User: The target is a bacterial STAS/SEC14 domain-containing protein.

Target sequence: MLEILPETEGKLLVAKASNKLTTKDYEDIFIPKLNKLIEQHGKIRILMFLDKSFSGWELGAAWDDAKFGIEHRKDFEKIAVVGGPKWVDWCTKIGGYFMSIEVNTAEASGFQKALDWIKA

Starting nanobody, numbered sequentially along the chain: QVQLVESGGGVVQPGRSLRLSCAASGSIDSINLMGWYRQAPGKQRELVASIISGNGYTNYADSVKGRFTISRDNSKNTMYLQMNSLKPEDTAVYYCYALVANKVEPFRYRLGPYWGQGTQVTVSS

Co-folded model of the target and the binder:
């Protein structure tokens, strides 16, 4: 399940991932929101909070859809990830192949550090 | 801090094979993904093949499916691209690439891409 969080503002998208992320979460929620922010701001930043329940992407979905991240890699300015035992699966889906990503595995202290870094 | 070194490029006739190697060295805590990109003269760099650590998922460009095979030797931080049935349109500079995760503080990691210098593959006749 993907949830857009109220900390989202300007070019910064803040989201939470829980359980398994589906193709529908990607295509119907995440991608449309990214495209809208890219249209409005040009370059965007993403802070992803991975809940303890996060178990990765639906079988077979994560890799074939990475084309969006690759094609739009110039539209991402900064990416940060907080928490989650499966942060690698999420990072590969968003196209982290072409940019540096900050990962904080300690939820409480990691959220503030990621927020400070992503806004800098 | 991380170096990627390609080898195995060269000049071959159509229908022949080459095997590219990419060795990663330096300050590496983990490698999350490795892959090959290529760039022909006057064209943009394009994905050829990639392999994800852990689950072993591979991805191939449509133009090389069935002819190229990517593999990885985890014990040596080395990746290979077996290129069979080479065609003149496979002529390009081939770049090794890796997504490396390094620990920067307790509970904090930085993922960053690293690229090799490229190795020329020329298929001519």
């Amino acid at each position: 399940m993907l949830e857009i969080l109220p900390e989202t503002e300007g070019k910064l998208l803040v989201a939470k991932a829980s359980n398994k992320l589906t193709t529908k979460d990607y295509e119907d929620i995440f991608i449309p929101k990214l495209n809208k922010l890219i249209e409005q701001h040009g370059k965007i930043r993403i802070l992803m909070f991975l809940d303890k329940s996060f178990s990765g992407w639906e079988l077979g979905a994560a890799w074939d859809d990475a084309k969006f991240g690759i094609e739009h890699r110039k539209d991402f300015e900064k990416i940060a990830v907080v928490g989650g035992p499966k942060w690698v699966d999420w990072c590969t889906k968003i196209g982290g192949y072409f940019m540096s990503i900050e990962v904080n595995t300690a939820e409480a202290s990691g959220f503030q550090k990621a927020l400070d870094w992503i806004k800098a | 801090q991380v170096q990627l070194v390609e080898s195995g490029g060269g000049v071959v006739q159509p229908g022949r094979s080459l095997r590219l190697s990419c060795a990663a060295s330096g300050s590496i805590d983990s490698i999350n993904l490795m892959g090959w990109y290529r760039q022909a003269p006057g064209k943009q760099r394009e994905l050829v093949a990639s392999i994800i650590s852990g689950n072993g998922y591979t991805n191939y460009a449509d133009s090389v499916k069935g002819r190229f095979t990517i593999s990885r030797d985890n014990s040596k931080n080395t990746m290979y691209l077996q290129m069979n049935s080479l065609k003149p349109e496979d002529t390009a500079v081939y770049y090794c690439y890796a997504l490396v995760a390094n620990k920067v503080e307790p509970f904090r990691y930085r993922l960053g891409p690293y690229w090799g210098q490229g190795t020329q593959v020329t298929v001519s006749s």

The structures and outcomes discussed here are all model predictions, with no experimental testing behind them. How does the binder fare with N32Q in CDR1 and L111V in CDR3?

Expert: This mutant is predicted to be advantageous and becomes the current lead. Binder Gln32 rests against target Val88, as Asn32 did. The shorter binder Val111 keeps leucine's contact with target Trp87 and its backbone hydrogen bond to Ile101, but trades packing against Cys91 and Ile101 for Val103. Binder Trp115 also gains a hydrogen bond to the backbone of target Tyr97. Either mutation could be responsible for the improvement.

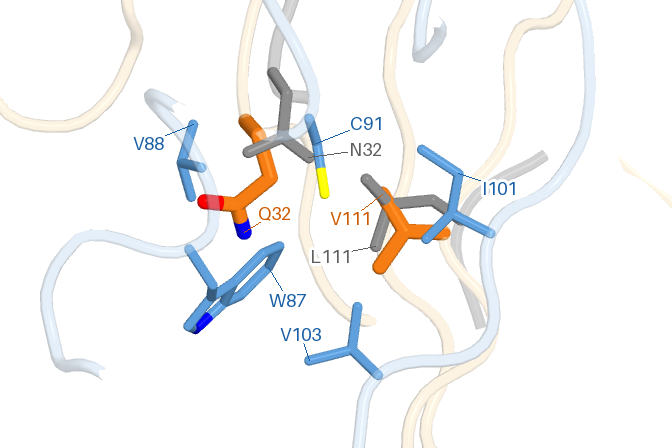
L111V and N32Q beside target Trp87, Val88, Cys91, Ile101 and Val103, with old side chains gray, new ones orange and target residues blue. These views use one predicted model apiece and draw its polar contacts as dashes; only those that persist from model to model count as bonds in the text.

User: What about changing position 32 again, with Q32L?

Expert: Q32L is predicted to be advantageous, so it is carried forward. Binder Leu32 still meets target Val88, and a nonpolar side chain plausibly suits that valine better than an amide does. The gain comes despite losses elsewhere: binder Tyr97 gives up its hydrogen bond to the backbone of the target's own Tyr97, and binder Val111 stops packing against target Trp87 and Val103.

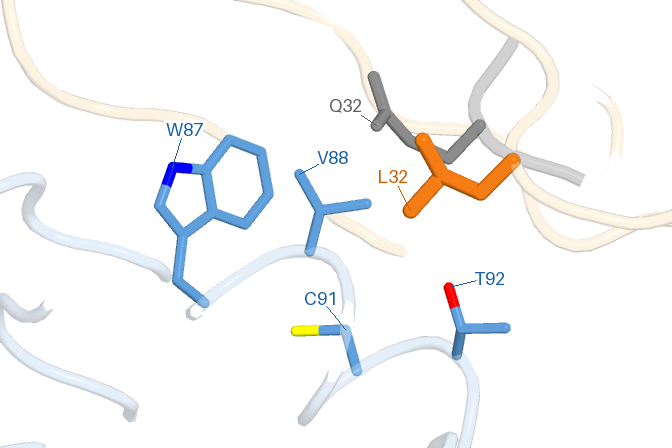
Q32L with target Trp87, Val88, Cys91 and Thr92.

User: What do L99I and Y109Q do together in CDR3?

Expert: The pair is predicted to be severely damaging, and the current lead stays. Binder Leu99 only grazes target Cys91 and Thr92, whereas binder Tyr109 lies against target Trp87 and Thr105 and pairs its backbone with Val103. The mutant has no reliable binding position. Losing the aromatic ring is a plausible cause, though the branching of isoleucine could also matter.

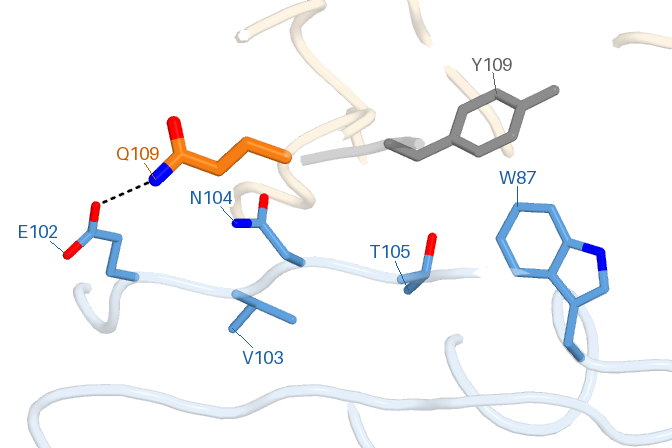
Y109Q near target Trp87 and the stretch from Glu102 to Thr105.

User: And F107L with V111Y?

Expert: These mutations are predicted to be very damaging and are dropped. In the current lead, binder Phe107 hydrogen-bonds through its backbone to target Thr105, while binder Val111 touches target Cys91 and pairs with the Ile101 backbone. The mutant cannot be placed with confidence. Tyrosine may be too bulky for the valine's site, but its effect cannot be separated from that of F107L.

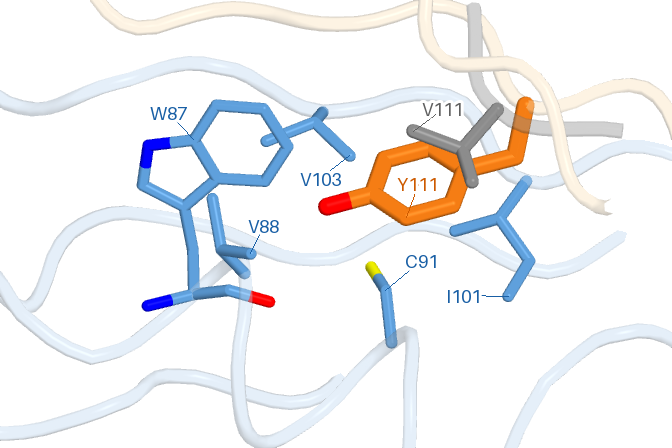
V111Y laid onto the earlier design's pose, among target Trp87, Val88, Cys91, Ile101 and Val103.

User: How does K103E plus G112P turn out?

Expert: It is predicted to be highly damaging, so neither mutation is kept. In CDR3, binder Lys103 has no lasting target contact and binder Gly112 merely brushes target Ser100, yet the mutant finds no convincing fit. Proline restricts the backbone where glycine leaves it free, which might distort the neighbouring paired segment. The charge reversal could contribute too.

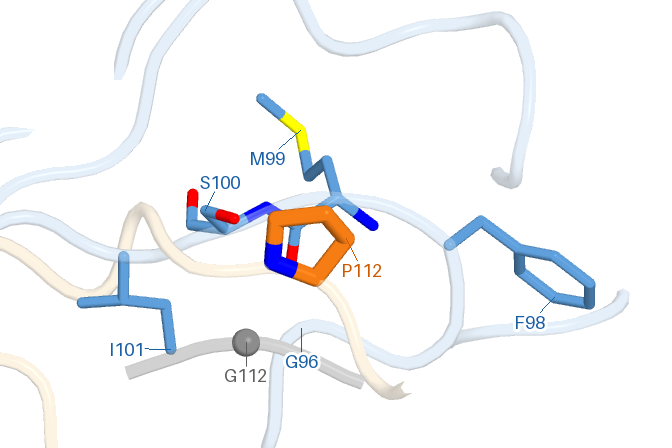
G112P superimposed on the earlier pose, with target Gly96, Phe98, Met99, Ser100 and Ile101.

User: What happens with the binder mutation Y97M?

Expert: Y97M is predicted to be tolerated, with essentially no change, and the current lead keeps its tyrosine. At the base of CDR3, methionine leans on target Tyr97 just as the ring did. This suggests that a flexible nonpolar side chain can supply the contact about as well as an aromatic one.

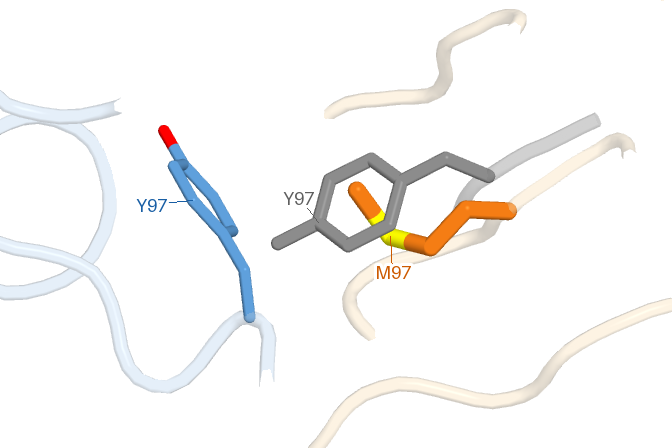
Binder Y97M next to target Tyr97.

User: Suppose the binder carries F107S and Y109E?

Expert: That combination is predicted to be severely damaging and is set aside. Both rings disappear from the CDR3 segment whose backbone pairs with target Val103 and Thr105, and no dependable complex emerges. Glutamate seems a poor replacement for a tyrosine lying against target Trp87, and serine may support an extended strand less well, but their shares are unknown.

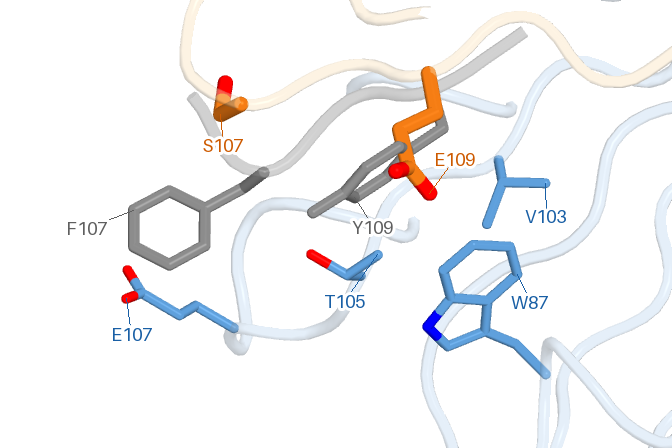
Y109E and F107S overlaid on the earlier pose, with target Trp87, Val103, Thr105 and Glu107.

User: What is the effect of P113I?

Expert: P113I is predicted to be damaging, so proline stays. Binder Pro113, late in CDR3, nestles against the target loop of Gly96, Tyr97, Phe98 and Met99. Isoleucine only skims target Gly96, Phe98 and Met99. Since both side chains are nonpolar, the compact, rigid shape of proline probably matters more here than hydrophobicity alone.

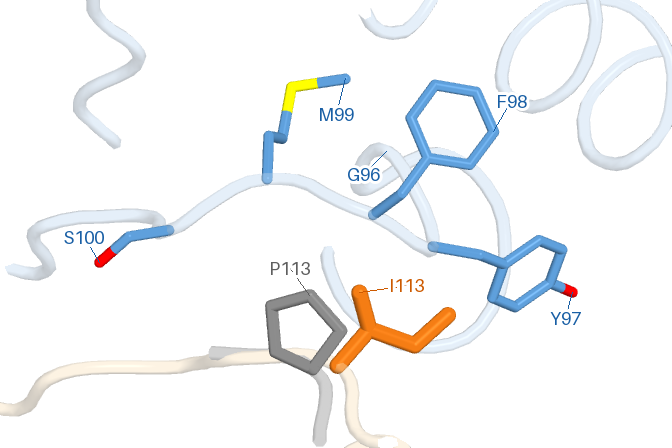
P113I beside target residues Gly96 through Ser100.

User: How about Y109W together with V111L?

Expert: This mutant is predicted to be strongly damaging and is not adopted. Binder Trp109 keeps the contact with target Trp87 but loses Thr105. Binder Leu111 reaches target Trp87, Ile101 and Val103 as well as Cys91. Both positions retain their backbone pairing, and binder Tyr97 regains its bond to the backbone of target Tyr97. The contacts do not readily explain so large a decline, although the bigger side chains may fit with some strain.

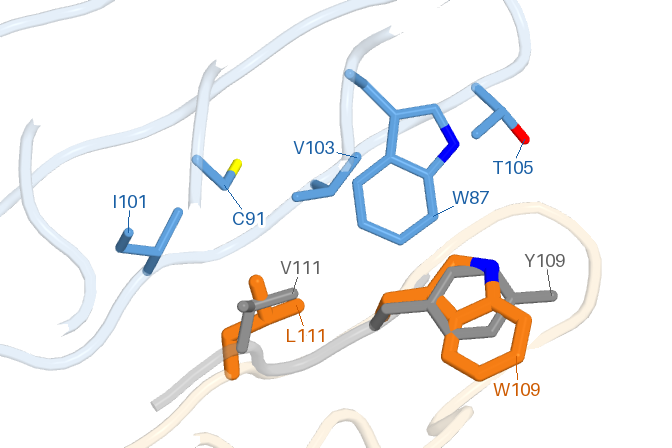
V111L and Y109W with target Trp87, Cys91, Ile101, Val103 and Thr105.

User: Back in CDR1, what does L33Y do?

Expert: It is predicted to be tolerated but neutral, leaving the current lead as it is. Binder Tyr33 sits against target Thr92, as leucine did, and binder Pro113 picks up a contact with target Ser100. There appears to be room for a ring at position 33, without any clear benefit from it.

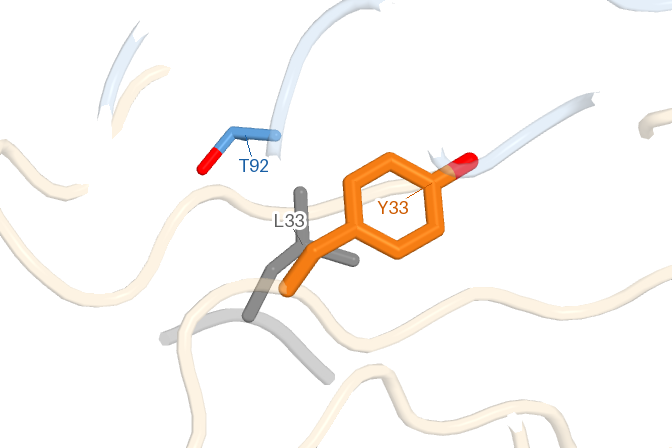
L33Y alongside target Thr92.

User: What comes of pairing Y109L with P113K?

Expert: Together they are predicted to be very damaging, and both are discarded. The binder loses the ring that meets target Trp87 and Thr105, along with the proline that fits the target's Gly96 to Met99 loop, and its placement becomes uncertain. A long, charged lysine seems ill suited to that largely nonpolar loop, though either substitution could do the harm.

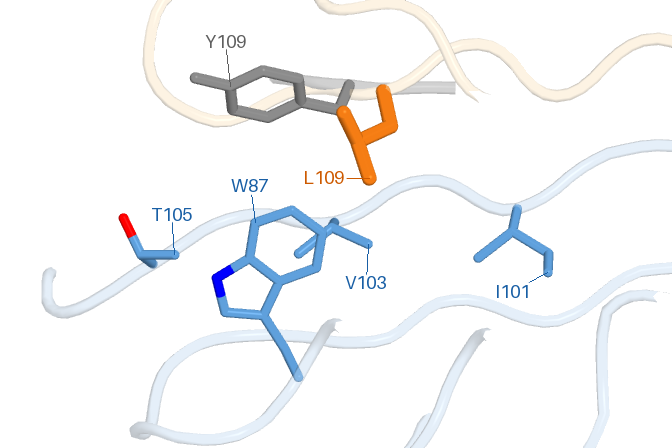
Y109L with target Trp87, Ile101, Val103 and Thr105.

User: And G112F on its own?

Expert: G112F is predicted to be tolerated, making no real difference, so glycine remains. Binder Phe112 makes fuller contact with target Ser100, which glycine hardly reaches. The position evidently accepts bulk, so any problem with the earlier proline more likely lies in its backbone constraint than in its size.

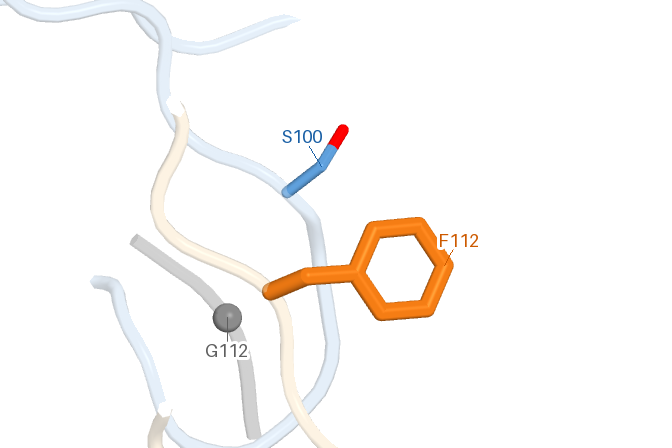
G112F next to target Ser100.

User: How does V111I compare with the current lead?

Expert: It is predicted to be highly damaging, and valine is retained. Binder Ile111 preserves the backbone bond to target Ile101 and extends its packing from Cys91 to Trp87, Ile101 and Val103. The added contacts do not account for the loss. One inference is that this site is tight enough for a single extra carbon to disturb the fit, which would agree with both comparisons involving leucine here.

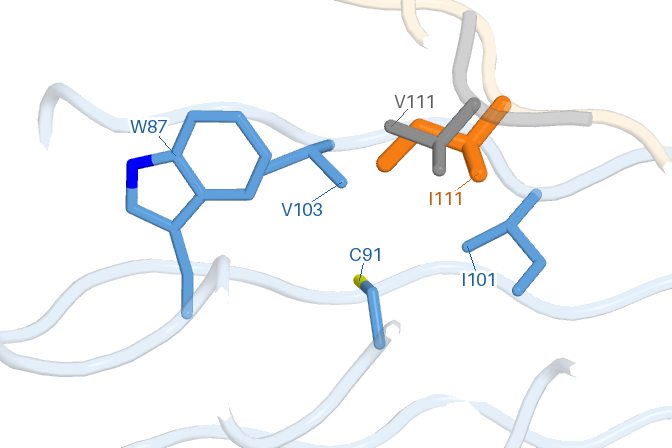
V111I among target Trp87, Cys91, Ile101 and Val103.

User: What if Y109F is combined with G112P?

Expert: The result is predicted to be severely damaging, so the current lead stands. The mutant lacks a trustworthy bound arrangement. Phenylalanine removes only the hydroxyl from the binder ring that meets target Trp87 and Thr105, while proline stiffens the binder near target Ser100. Both mutants containing G112P fare badly, which casts suspicion on it without clearing Y109F.

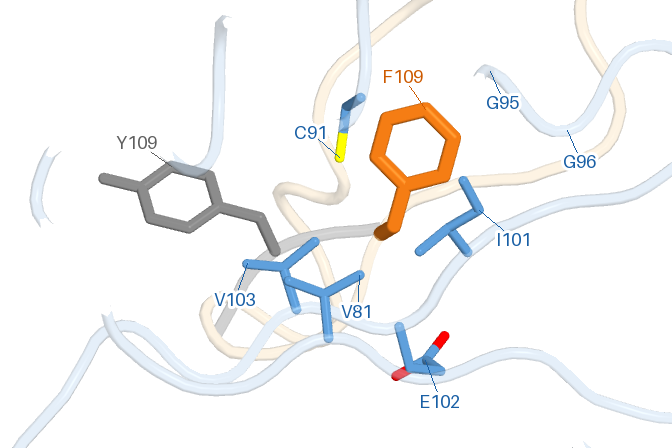
Y109F placed on the earlier pose, with target residues including Cys91, Ile101, Glu102 and Val103.

User: What does R110F do?

Expert: R110F is predicted to be strongly damaging and is rejected. Binder Arg110, within the paired CDR3 segment, forms a salt bridge with target Glu102 and lies against Ser100. With phenylalanine there, the binder has no well-defined position on the target. An uncharged ring cannot replace the salt bridge, so the positive charge is probably important.

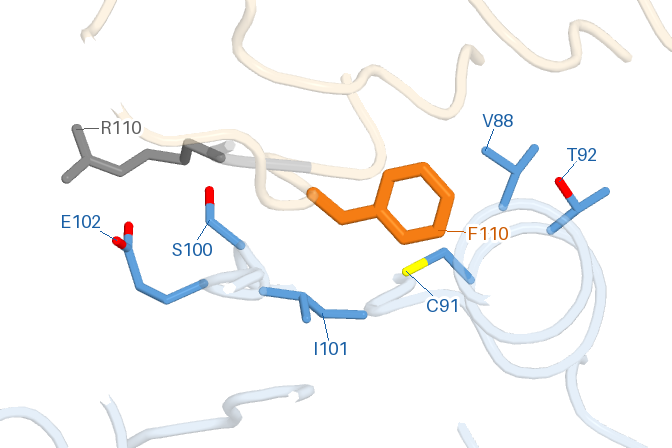
R110F mapped onto the earlier pose, with target residues including Ser100, Ile101 and Glu102.

User: How does V111T fare?

Expert: Threonine is predicted to be very damaging, so it does not replace valine. It has nearly the same shape but swaps a methyl group for a hydroxyl, and no credible docking results. Binder Val111 touches target Cys91 in nonpolar surroundings, where a hydroxyl would probably shed water without finding a good hydrogen-bond partner.

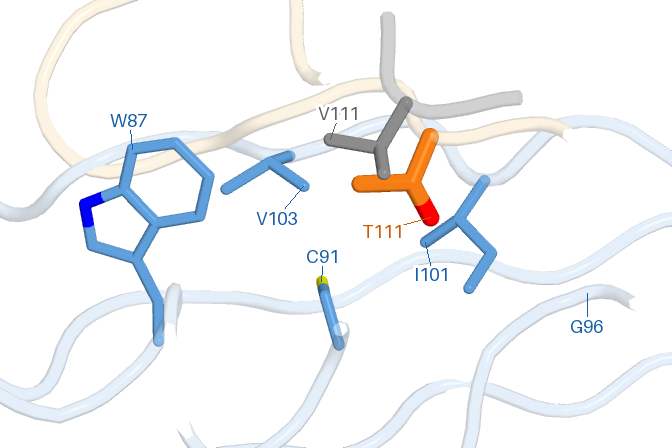
V111T set onto the earlier pose, with target Trp87, Cys91, Gly96, Ile101 and Val103.

User: And V111R?

Expert: This mutation is also predicted to be severely damaging, and the current lead is unchanged. The complex is too uncertain to tell whether the contact with target Cys91 or the bond to Ile101 survives. Arginine is both long and charged, a likely mismatch for a site that seems to prefer something small and nonpolar.

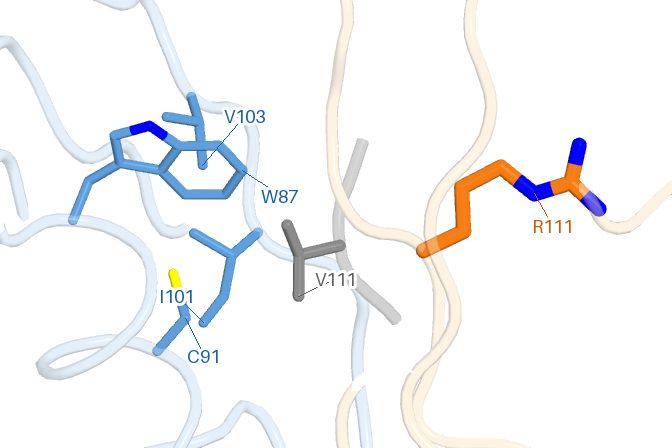
V111R laid over the earlier pose, with target Trp87, Cys91, Ile101 and Val103.

User: What about L33K with F107M?

Expert: The pair is predicted to be strongly advantageous, and this mutant becomes the current lead. Binder Lys33 keeps leucine's contact with target Thr92 and adds a hydrogen bond to its backbone, as suits a carbon chain tipped with an amine. Binder Met107 preserves the hydrogen bonds to target Thr105 and adds packing against Ala106. Elsewhere, binder Arg110 now packs against target Glu102, and binder Val111 against target Trp87. These changes may all help, and neither mutation can be credited alone.

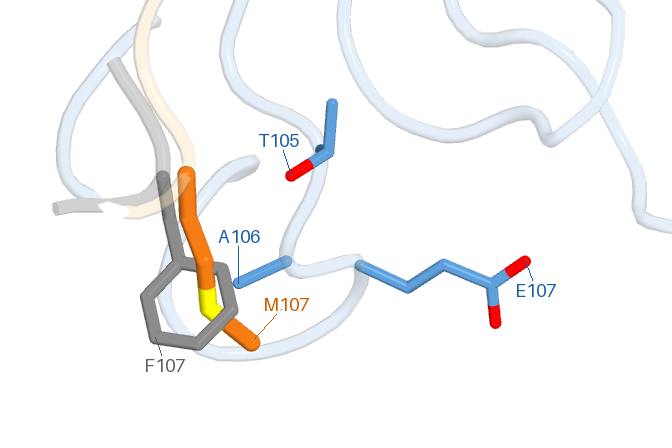
F107M beside target Thr105, Ala106 and Glu107.

User: Which design is best overall?

Expert: The current lead, carrying N32L, L33K, F107M and L111V relative to the start, is predicted to be far better than the original nanobody. Confidence in its modelled interface is moderate.

Final sequence: QVQLVESGGGVVQPGRSLRLSCAASGSIDSILKMGWYRQAPGKQRELVASIISGNGYTNYADSVKGRFTISRDNSKNTMYLQMNSLKPEDTAVYYCYALVANKVEPMRYRVGPYWGQGTQVTVSS

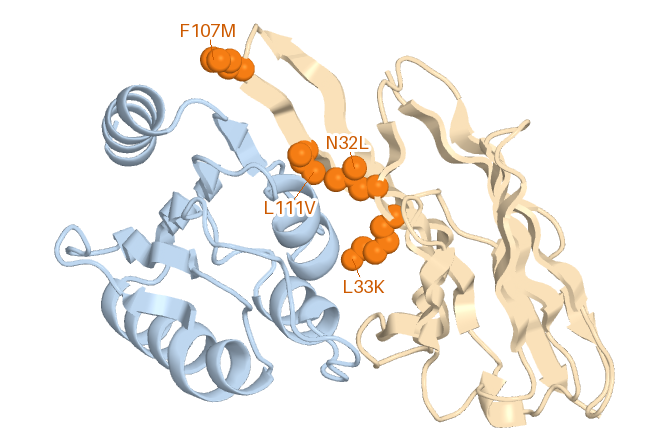
The whole final complex, with the target pale blue, the binder pale orange and the side chains that differ from the start as orange spheres.

User: What does this target want from a binder?

Expert: The predictions favor an extended CDR3 in which binder positions 107, 109 and 111 pair their backbones with target Thr105, Val103 and Ile101. Along that segment, they prefer a small, nonpolar valine at 111, facing target Trp87 and Cys91, and arginine at 110, which joins binder Arg108 in salt bridges to target Glu102. Tyrosine is the safest choice at binder 109, although every replacement comes with a second mutation.

Around this core, the models favor binder Pro113 against the target's Gly96 to Met99 loop, with framework Tyr37 and Trp115 of the binder also meeting target Tyr97. In CDR1 they favor nonpolar Leu32 against target Val88, and binder Lys33 bonding to target Thr92, the latter in combination with binder Met107. The binder has some latitude for methionine at 97, tyrosine at 33 or phenylalanine at 112, with no expected gain.

The predictions argue against larger, polar or charged side chains at binder 111, against losing the charge at 110 or the proline at 113, and, less certainly, against proline at 112. Extra contacts alone are no assurance of better predicted binding.